Side-chain changes in a minibinder against a B3/B4 tRNA-binding domain protein

The target was a B3/B4 tRNA-binding domain-containing protein from Paenibacillaceae. The site lay mainly on helices, where Ala48, Val49, Ala51, Leu52, Met56, Leu222 and Leu226 formed a nonpolar surface bordered by charged residues and loops.

Target sequence: MRELSNMHVGSRRSFTVEFTNEVFTIAPDLYVGLIHAPYVTNLDKDTAVHALLRHMEQEILNSEVRRDSISELPTIAAWRKVYSQFGIKPSRYPCAAESLIRRVIERGSLPRVNTLVNLCNAISLKVCTPIAACDISDVQELVIRSAEGNERFLPIGKVNEYEFPVPGEIIYVDKSERAHSRRWNWRQSDTIKVTSESSQVLFTIEAVHKEAKVLVEATTYLLNELLQPFSDAGSCKLAFIHREYPVHTFNSGGGVINHG

Starting binder, 79 residues: KKRTKEELEILRKILQILYKILRGLYKQLNILRKIKDDLEKDGPEKNKGKIKKVNYLIDKVNKKKEAVYMAIFATLDMM

Structure prediction before any mutation:
């Protein structure tokens, strides 16, 4: 039973993403690009992706952007306003994109993790916008909502040392009440980190400024094209989440067209 | 540096061509990796010279992929 029935191509598996109404109250212009990639091959080394990441680091280092001007970048300024709306000091807890830019300015480079993460980071630096890759192999449902405070967050590199979000912070959370993030996109959990063994990955592109739709759509199409060498042909599906379309379901056996 | 509607359309067409080139390079890499896997499965020591040649070709295709990435982002910067 396990061998043949579980290995048949085309078995249906649903994966649902929902952003709740309270998130859009905090961030009314929120626009999210989703790429559901059920069959990725994550290489440790890809010299072209490595070179791309190096190029994007050099663009920042050669630019006029400095530690005290990062907050003025339009996408970053908008994220800082949103963090303040749910009670988080953005100077203390910067969004993922701000954190990457600060690290490049302060240290000259980002750590090289693996090809998919390096690609996401290269594009995130280019567009100054949070981009994440999440291993969703054991996730059927993902909700972005205000934390209740009982959700379990496992920090990167920890085994049994759970943290709990502060009630009211925005988190990604699954049906097992595992928090996938702290303070929206400030930190990602070890539970969903992408590794060389990951196969089913969700990519997220998030923006909260007035022009978020234009930026997120362009960035999502770009990332999808650059992912093609690392995924089964035709297997990636795109969707867009915003206040008029806050829920989307991906079906791995059938493909679902985004309504956005 | 404002782009006209016509200039943006040309740049979008260039971008689509670059994406098609990129997809072609991925297909070449898949073929070369398959050949390398087959050679290693057949006997890595007896096929050492052929594996070295395939690795060289893989490196050349990856250099082309890098150049296409730079062209894609240069095109995006013009938009």
């Amino acid at each position: 039973m396990r061998e043949l029935s579980n290995m048949h191509v085309g078995s249906r598996r649903s994966f649902t993403v929902e952003f709740t109404n309270e998130v859009f109250t905090i961030a009314p212009d929120l626009y999210v690009g989703l790429i559901h990639a059920p069959y990725v091959t994550n290489l440790d080394k890809d010299t072209a992706v490595h070179a791309l990441l190096r190029h994007m680091e050099q663009e920042i280092l050669n630019s006029e952007v400095r530690r005290d001007s990062i907050s003025e970048l339009p996408t970053i300024a908008a994220w800082r306003k949103v963090y303040s709306q749910f009670g988080i000091k953005p100077s203390r807890y910067p969004c993922a994109a701000e954190s990457l830019i600060r690290r490049v300015i302060e240290r000259g480079s980002l750590p090289r993790v693996n090809t998919l993460v390096n690609l996401c980071n290269a594009i995130s630096l280019k567009v100054c916008t949070p981009i994440a890759a999440c291993d969703i192999s054991d996730v059927q449902e993902l909700v972005i909502r205000s934390a209740e405070g009982n959700e379990r967050f496992l920090p990167i590199g920890k085994v049994n040392e759970y943290e709990f979000p502060v009630p009211g912070e925005i988190i990604y959370v699954d049906k097992s009440e595992r928090a996938h993030s702290r303070r929206w996109n400030w930190r990602q959990s070890d539970t969903i980190k992408v590794t060389s063994e990951s196969s089913q990955v969700l990519f997220t592109i998030e923006a909260v400024h007035k022009e978020a739709k234009v930026l997120v759509e362009a960035t999502t199409y770009l990332l999808n094209e650059l992912l093609q060498p690392f995924s089964d042909a035709g297997s990636c599906k795109l969707a867009f989440i915003h206040r008029e379309y806050p829920v989307h379901t991906f079906n791995s056996g059938g493909g679902v067209i985004n309504h956005g | 540096k404002k782009r006209t509607k016509e200039e943006l359309e040309i740049l979008r067409k260039i971008l689509q061509i670059l994406y098609k080139i990129l997809r072609g390079l991925y297909k070449q890499l898949n073929i070369l990796r398959k050949i390398k896997d087959d050679l290693e499965k057949d006997g890595p020591e007896k096929n050492k010279g052929k594996i070295k040649k395939v690795n060289y070709l893989i490196d050349k295709v990856n250099k082309k992929k890098e150049a296409v990435y730079m062209a894609i982002f240069a095109t995006l910067d013009m938009m």

All structures and binding effects described here were computed rather than measured, and they may be mistaken.

The binder met the target through two helices, with Tyr19, Arg23 and Tyr26 on the first and residues from Lys65 to Asp77 on the second. Each variant was built on and compared with the incumbent, the best design up to that point.

Introduced into the starting design, Tyr19 to Gln and Arg23 to Tyr produced a large predicted loss in binding. Tyr19 had rested against the target's Leu222 and Glu225, and Arg23 had formed a salt bridge with Glu225. The variant could not be placed reliably on the target, so its contacts were unknown. Removing a ring and a positive charge from the same patch plausibly left it poorly matched.

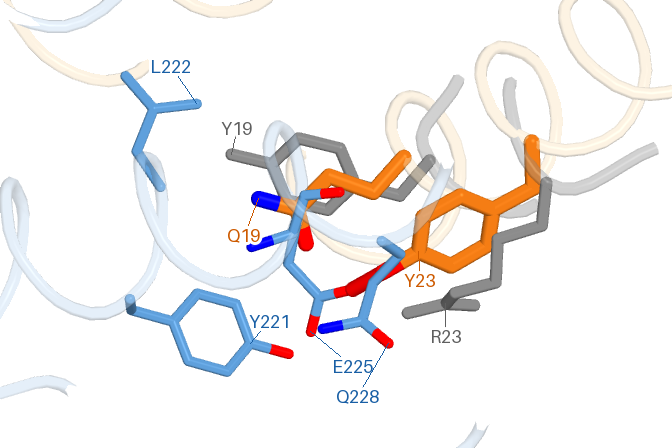
Tyr19 to Gln and Arg23 to Tyr near target Leu222 and Glu225, with old side chains gray, new ones orange and target residues blue. Only one of the repeated predictions is pictured each time, with dashes for its possible hydrogen bonds; some don't hold up in repeat predictions, and the text doesn't count them.

Applied to the incumbent, Tyr26 to Trp and Phe73 to Tyr strongly disfavored predicted binding. Tyr26 had lain against the target's Pro229 and hydrogen-bonded to its backbone, while Phe73 had sat among target Leu52, Met56, Lys126, Leu222 and Leu226. No dependable binding mode emerged. A hydroxyl may be costly in such nonpolar surroundings, although either mutation could have been responsible.

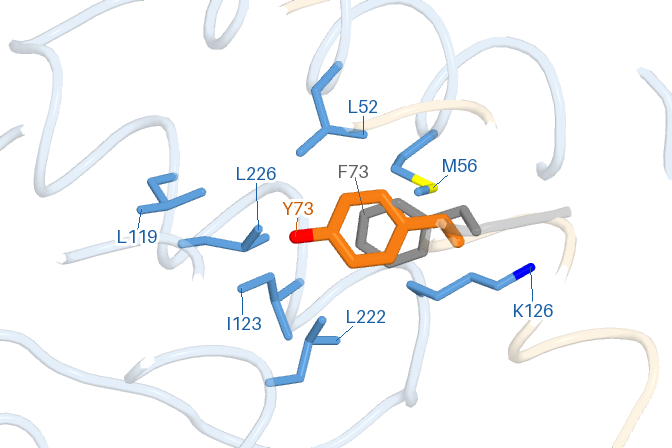
Phe73 to Tyr, overlaid on the earlier pose, among target Leu52, Met56, Leu222 and Leu226.

Carrying Tyr69 to Ile and Phe73 to Tyr, the binder was severely impaired in modelled binding. Tyr69 had covered the target's Ala48, Val49, Leu52 and Leu226, next to Phe73. The variant's position was again uncertain. A short, branched isoleucine probably could not span the same surface, and the added hydroxyl at 73 remained a suspect.

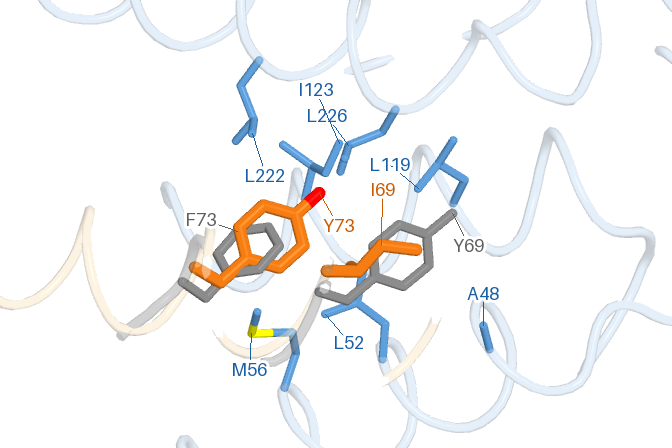
Phe73 to Tyr and Tyr69 to Ile, overlaid on the earlier pose, near target Ala48, Leu52 and Leu226.

In terms of predicted binding, Tyr19 to Arg with Tyr26 to Phe was a long step backward, and left the complex poorly defined. Arginine might have paired with the target's Glu225, but it gave up the ring against Leu222. Phenylalanine kept a ring at 26 but lacked the hydroxyl for the hydrogen bond to target Pro229.

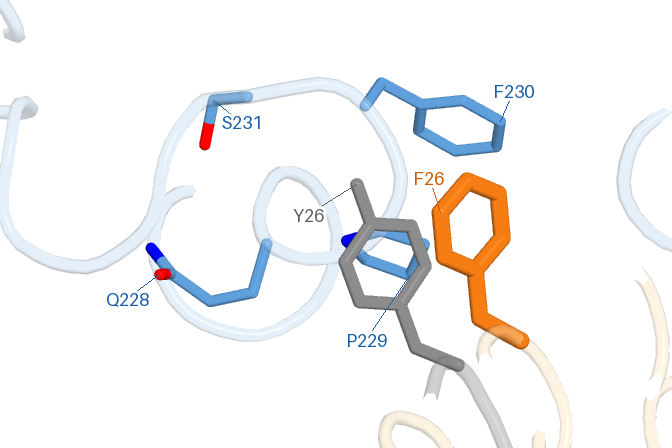
Tyr26 to Phe beside target Gln228, Pro229 and Phe230.

The variant with Tyr26 to Trp and Asp77 to Glu was predicted to have much lower affinity. Trp26 still touched the target's Pro229 but lost the backbone hydrogen bond. Glu77 kept the salt bridge to target Lys126 and lay against that residue, while remaining near the like charge of Glu59. Binder Met70 traded target Ala51 for Leu52. The missing hydrogen bond was a possible cause, though these modest changes hardly explained so large a drop.

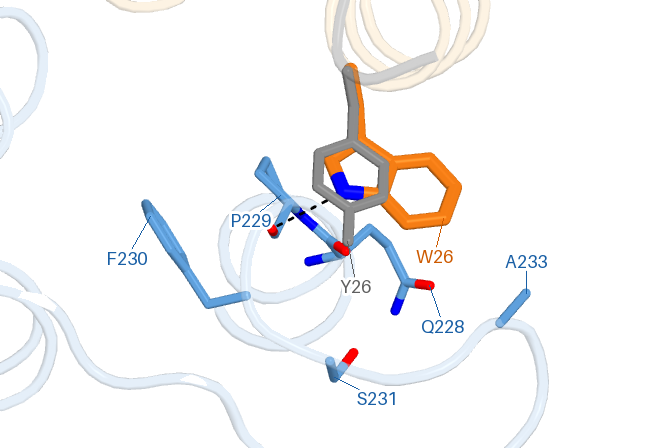
Tyr26 to Trp beside target Gln228, Pro229, Phe230 and Ser231.

With Glu66 to Leu and Asp77 to Tyr, the computed affinity fell sharply, and no trustworthy complex was obtained. Glu66 had lain against the target's Ala48 and Ala51, a surface that should in principle accept leucine. Tyrosine at 77 removed the repulsion from target Glu59 but also the salt bridge to Lys126, which may have mattered more.

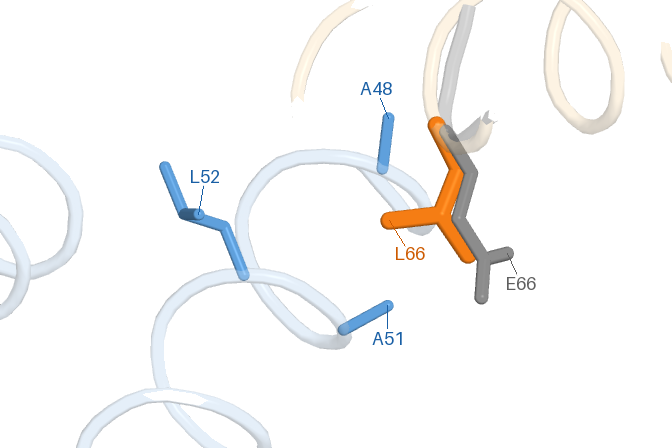
Glu66 to Leu, overlaid on the earlier pose, beside target Ala48, Ala51 and Leu52.

Together, Tyr26 to Glu and Phe73 to His produced a large loss in predicted binding. The model could not settle on a placement. Glutamate replaced the ring against the target's Pro229 with a flexible, charged chain, and histidine offered a smaller, polar ring to the target's leucines and Met56. Both presumably reduced the nonpolar fit.

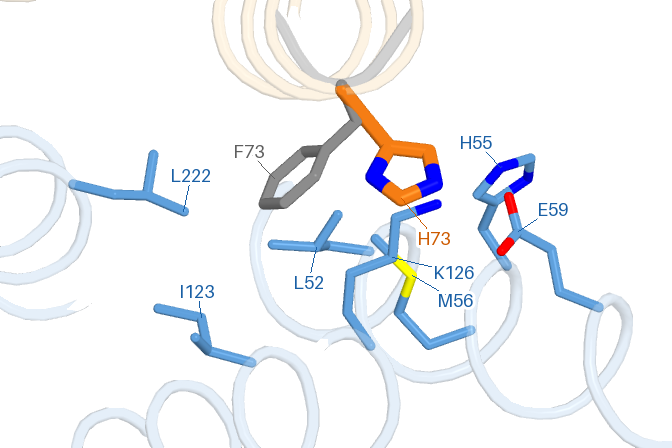
Phe73 to His, overlaid on the earlier pose, near target Leu52, His55, Met56 and Leu222.

Glu66 to Met and Tyr69 to Met heavily disfavored binding in the model, leaving the variant's contacts undetermined. Methionine suited the nonpolar character of the target's Ala48, Ala51 and Leu52, but hydrophobicity alone was apparently insufficient. A flexible chain at 69 may have been a poor substitute for a broad, rigid ring.

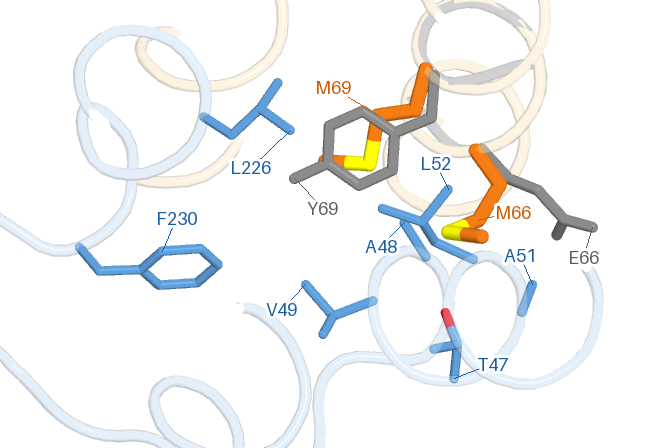
Tyr69 to Met and Glu66 to Met, overlaid on the earlier pose, near target Ala48, Val49, Ala51 and Leu52.

Carrying Met70 to Phe and Phe73 to Ile, the binder was impaired in predicted binding. Phe70 kept methionine's contacts with the target's Ala51 and His55 and added Leu52. Ile73 retained target Leu52, Met56 and Lys126 but no longer reached Leu222 or Leu226. Binder Tyr26 and Tyr69 gained hydrogen bonds to the target backbone at Glu225 and Leu226, respectively. These gains seemingly did not compensate for the shorter reach at 73.

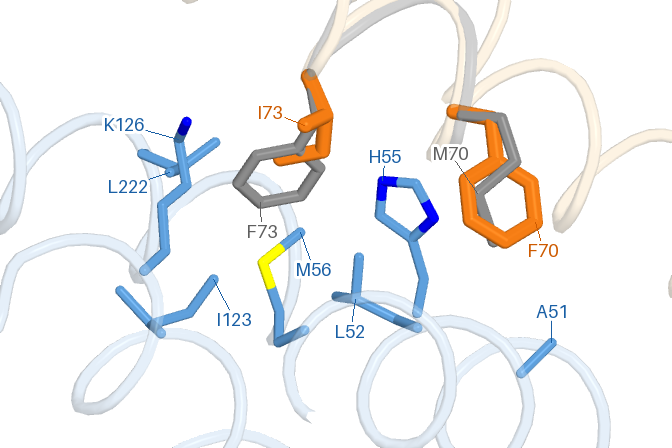
Phe73 to Ile and Met70 to Phe near target Leu52, His55, Met56 and Leu222.

Tyr26 to Thr with Glu66 to Gln was a major step backward in computed binding, with no reliable bound arrangement. Glutamine preserved glutamate's shape beside the target's Ala48 and Ala51. Threonine kept a hydroxyl, but on a side chain probably too short to reproduce tyrosine's hold on target Pro229, making it the likelier cause.

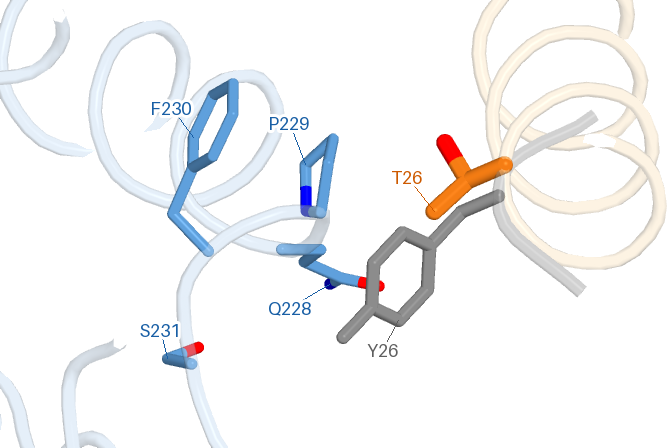
Tyr26 to Thr beside target Gln228, Pro229 and Phe230.

The variant with Glu66 to Phe and Tyr69 to Phe was predicted to have higher affinity, and it became the incumbent. Phe66 kept the target's Ala48 and Ala51 and extended to Leu52, while Phe69 preserved the contacts of tyrosine. Binder Tyr26 gained contact with target Asp46 and binder Asn62 with Thr47, although Met70 lost target Ala51. The gain plausibly came from replacing a charge on a nonpolar surface while retaining the ring at 69.

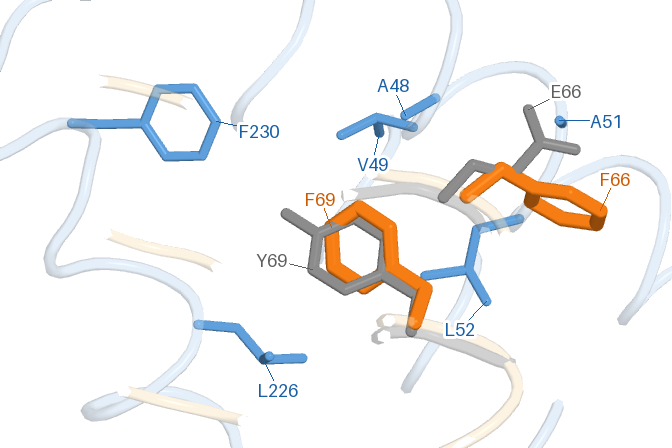
Tyr69 to Phe and Glu66 to Phe near target Ala48, Val49, Ala51, Leu52 and Leu226.

With Met70 to Arg and Phe73 to Leu, the modelled affinity fell far below that of the new incumbent. Met70 had rested on the target's His55, and Phe73 had bridged from Leu52 and Met56 to Leu222 and Leu226. The new contacts could not be established. Leucine may have underfilled that space, and arginine brought a charge to its edge.

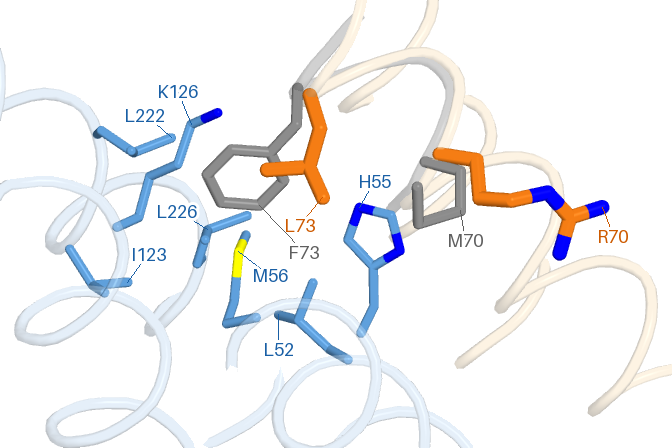
Phe73 to Leu and Met70 to Arg, overlaid on the earlier pose, near target Leu52, His55 and Met56.

Introduced into the incumbent, Lys65 to Leu and Phe66 to Ile produced a predicted gain in binding, and both were carried forward. Leu65 gave up lysine's salt bridge to the target's Asp46 and only grazed Ala48. Ile66 kept target Ala48 and Ala51 but lost Leu52. Elsewhere, binder Arg33 formed a salt bridge with Asp46, Leu22 met target Pro229, and Met70 reached Leu52. As the mutated residues themselves lost contacts, the benefit may have come from these surrounding adjustments.

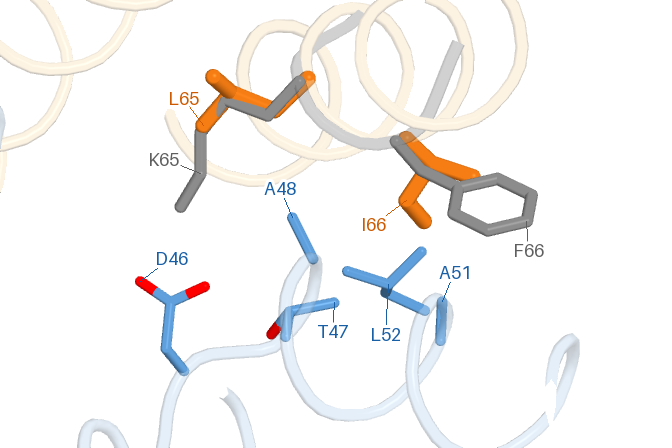
Phe66 to Ile and Lys65 to Leu near target Asp46, Ala48, Ala51 and Leu52.

Applied to this incumbent, Leu29 to Met and Ile72 to Phe strongly disfavored predicted binding. Both positions had been marginal to the interface. Met29 brushed the target's Ala48 instead of Asp46, while Phe72 pressed against Ala218 and Leu222. The binder shifted, and its Tyr19 and Tyr26 found new contacts, but it lost the links from Leu22 to target Pro229 and Arg23 to Gln228, along with a hydrogen bond from Tyr26 to Asp46. The added bulk at 72 may have forced the move.

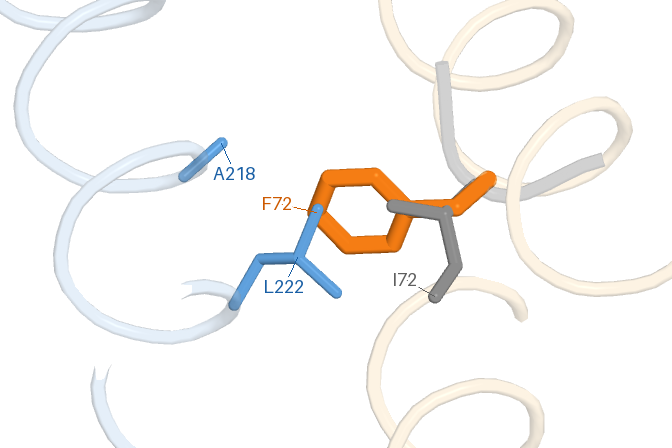
Ile72 to Phe beside target Ala218 and Leu222, with the old binder overlaid on the new pose.

Carrying Ile66 to Leu and Phe69 to Val, the binder was greatly impaired in computed binding. It shifted again, moving residue 66 from the target's Ala48 and Ala51 to Leu52 and His55. Val69 kept only Leu52, losing target Ala48, Val49 and Leu226. Binder Tyr26 moved onto Leu226, and the same first-helix links were lost as in the preceding variant. Valine was probably too small to hold the binder in place.

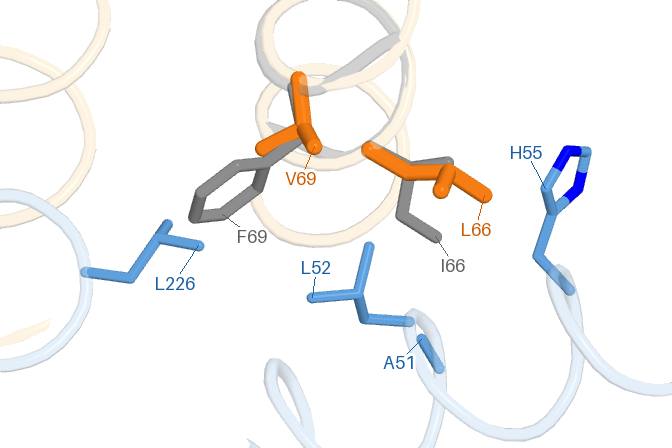
Phe69 to Val and Ile66 to Leu near target Ala51, Leu52, His55 and Leu226, with the old binder overlaid on the new pose.

In terms of predicted binding, Phe69 to Tyr with Leu76 to Val was neither a clear gain nor a clear loss, and the incumbent was retained. Tyr69 covered the same target residues as phenylalanine, and Val76 touched the target's Lys126 instead of Leu222. This suggested that either ring served at 69, and that the earlier gain owed more to position 66.

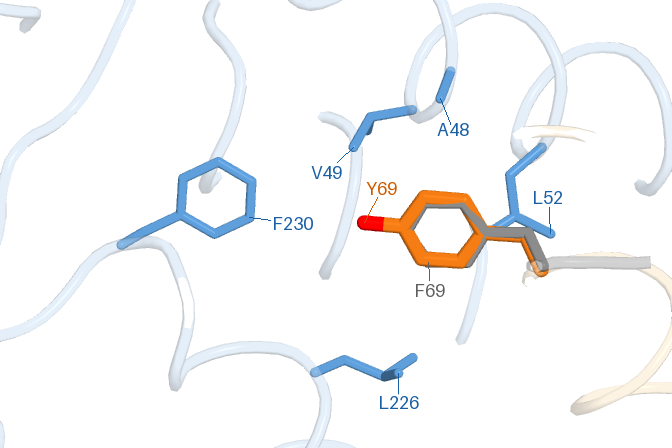
Phe69 to Tyr near target Ala48, Val49, Leu52 and Leu226.

The best design overall differed from the start by Lys65 to Leu, Glu66 to Ile and Tyr69 to Phe. It was predicted to bind far better, with a confidently modelled interface.

Final binder: KKRTKEELEILRKILQILYKILRGLYKQLNILRKIKDDLEKDGPEKNKGKIKKVNYLIDKVNKKLIAVFMAIFATLDMM

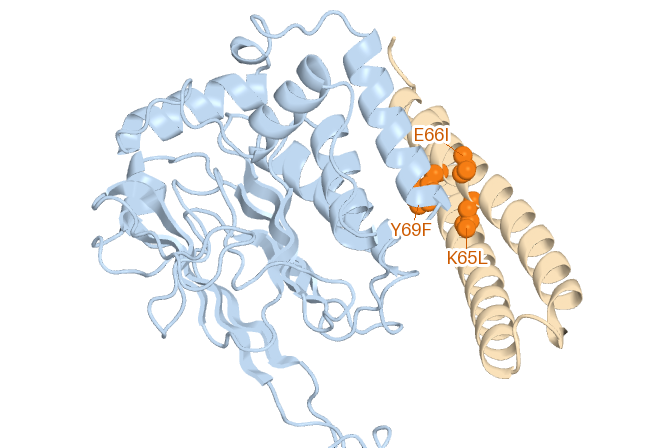
The final complex, with the target pale blue, the binder pale orange and the side chains that differ from the start as orange spheres.

Because mutations always came in pairs, the preferences at single positions remained inferences. The predictions favored two aromatic binder residues on the target's nonpolar surface: Phe or Tyr at 69, over Ala48, Val49, Leu52 and Leu226, and Phe at 73, spanning Leu52, Met56, Leu222 and Leu226. Every variant with a non-aromatic residue at 69, or any replacement at 73, fared worse. Position 66, facing target Ala48 and Ala51, did best with Ile alongside Leu65, and also did well with Phe. Nonpolar character was no guarantee there, since variants with Leu or Met lost ground.

Around that core, the predictions favored keeping binder Tyr26, whose ring lay against target Pro229 and whose hydroxyl could hydrogen-bond nearby, and Tyr19 against target Leu222. They also favored the charge pairs of binder Arg23 with target Glu225, Arg33 with Asp46, and Asp77 with Lys126, whereas the salt bridge from Lys65 was dispensable. The changes they argued against were smaller or more polar side chains at 73, loss of the ring at 69, replacement of Tyr26, and extra bulk at 72.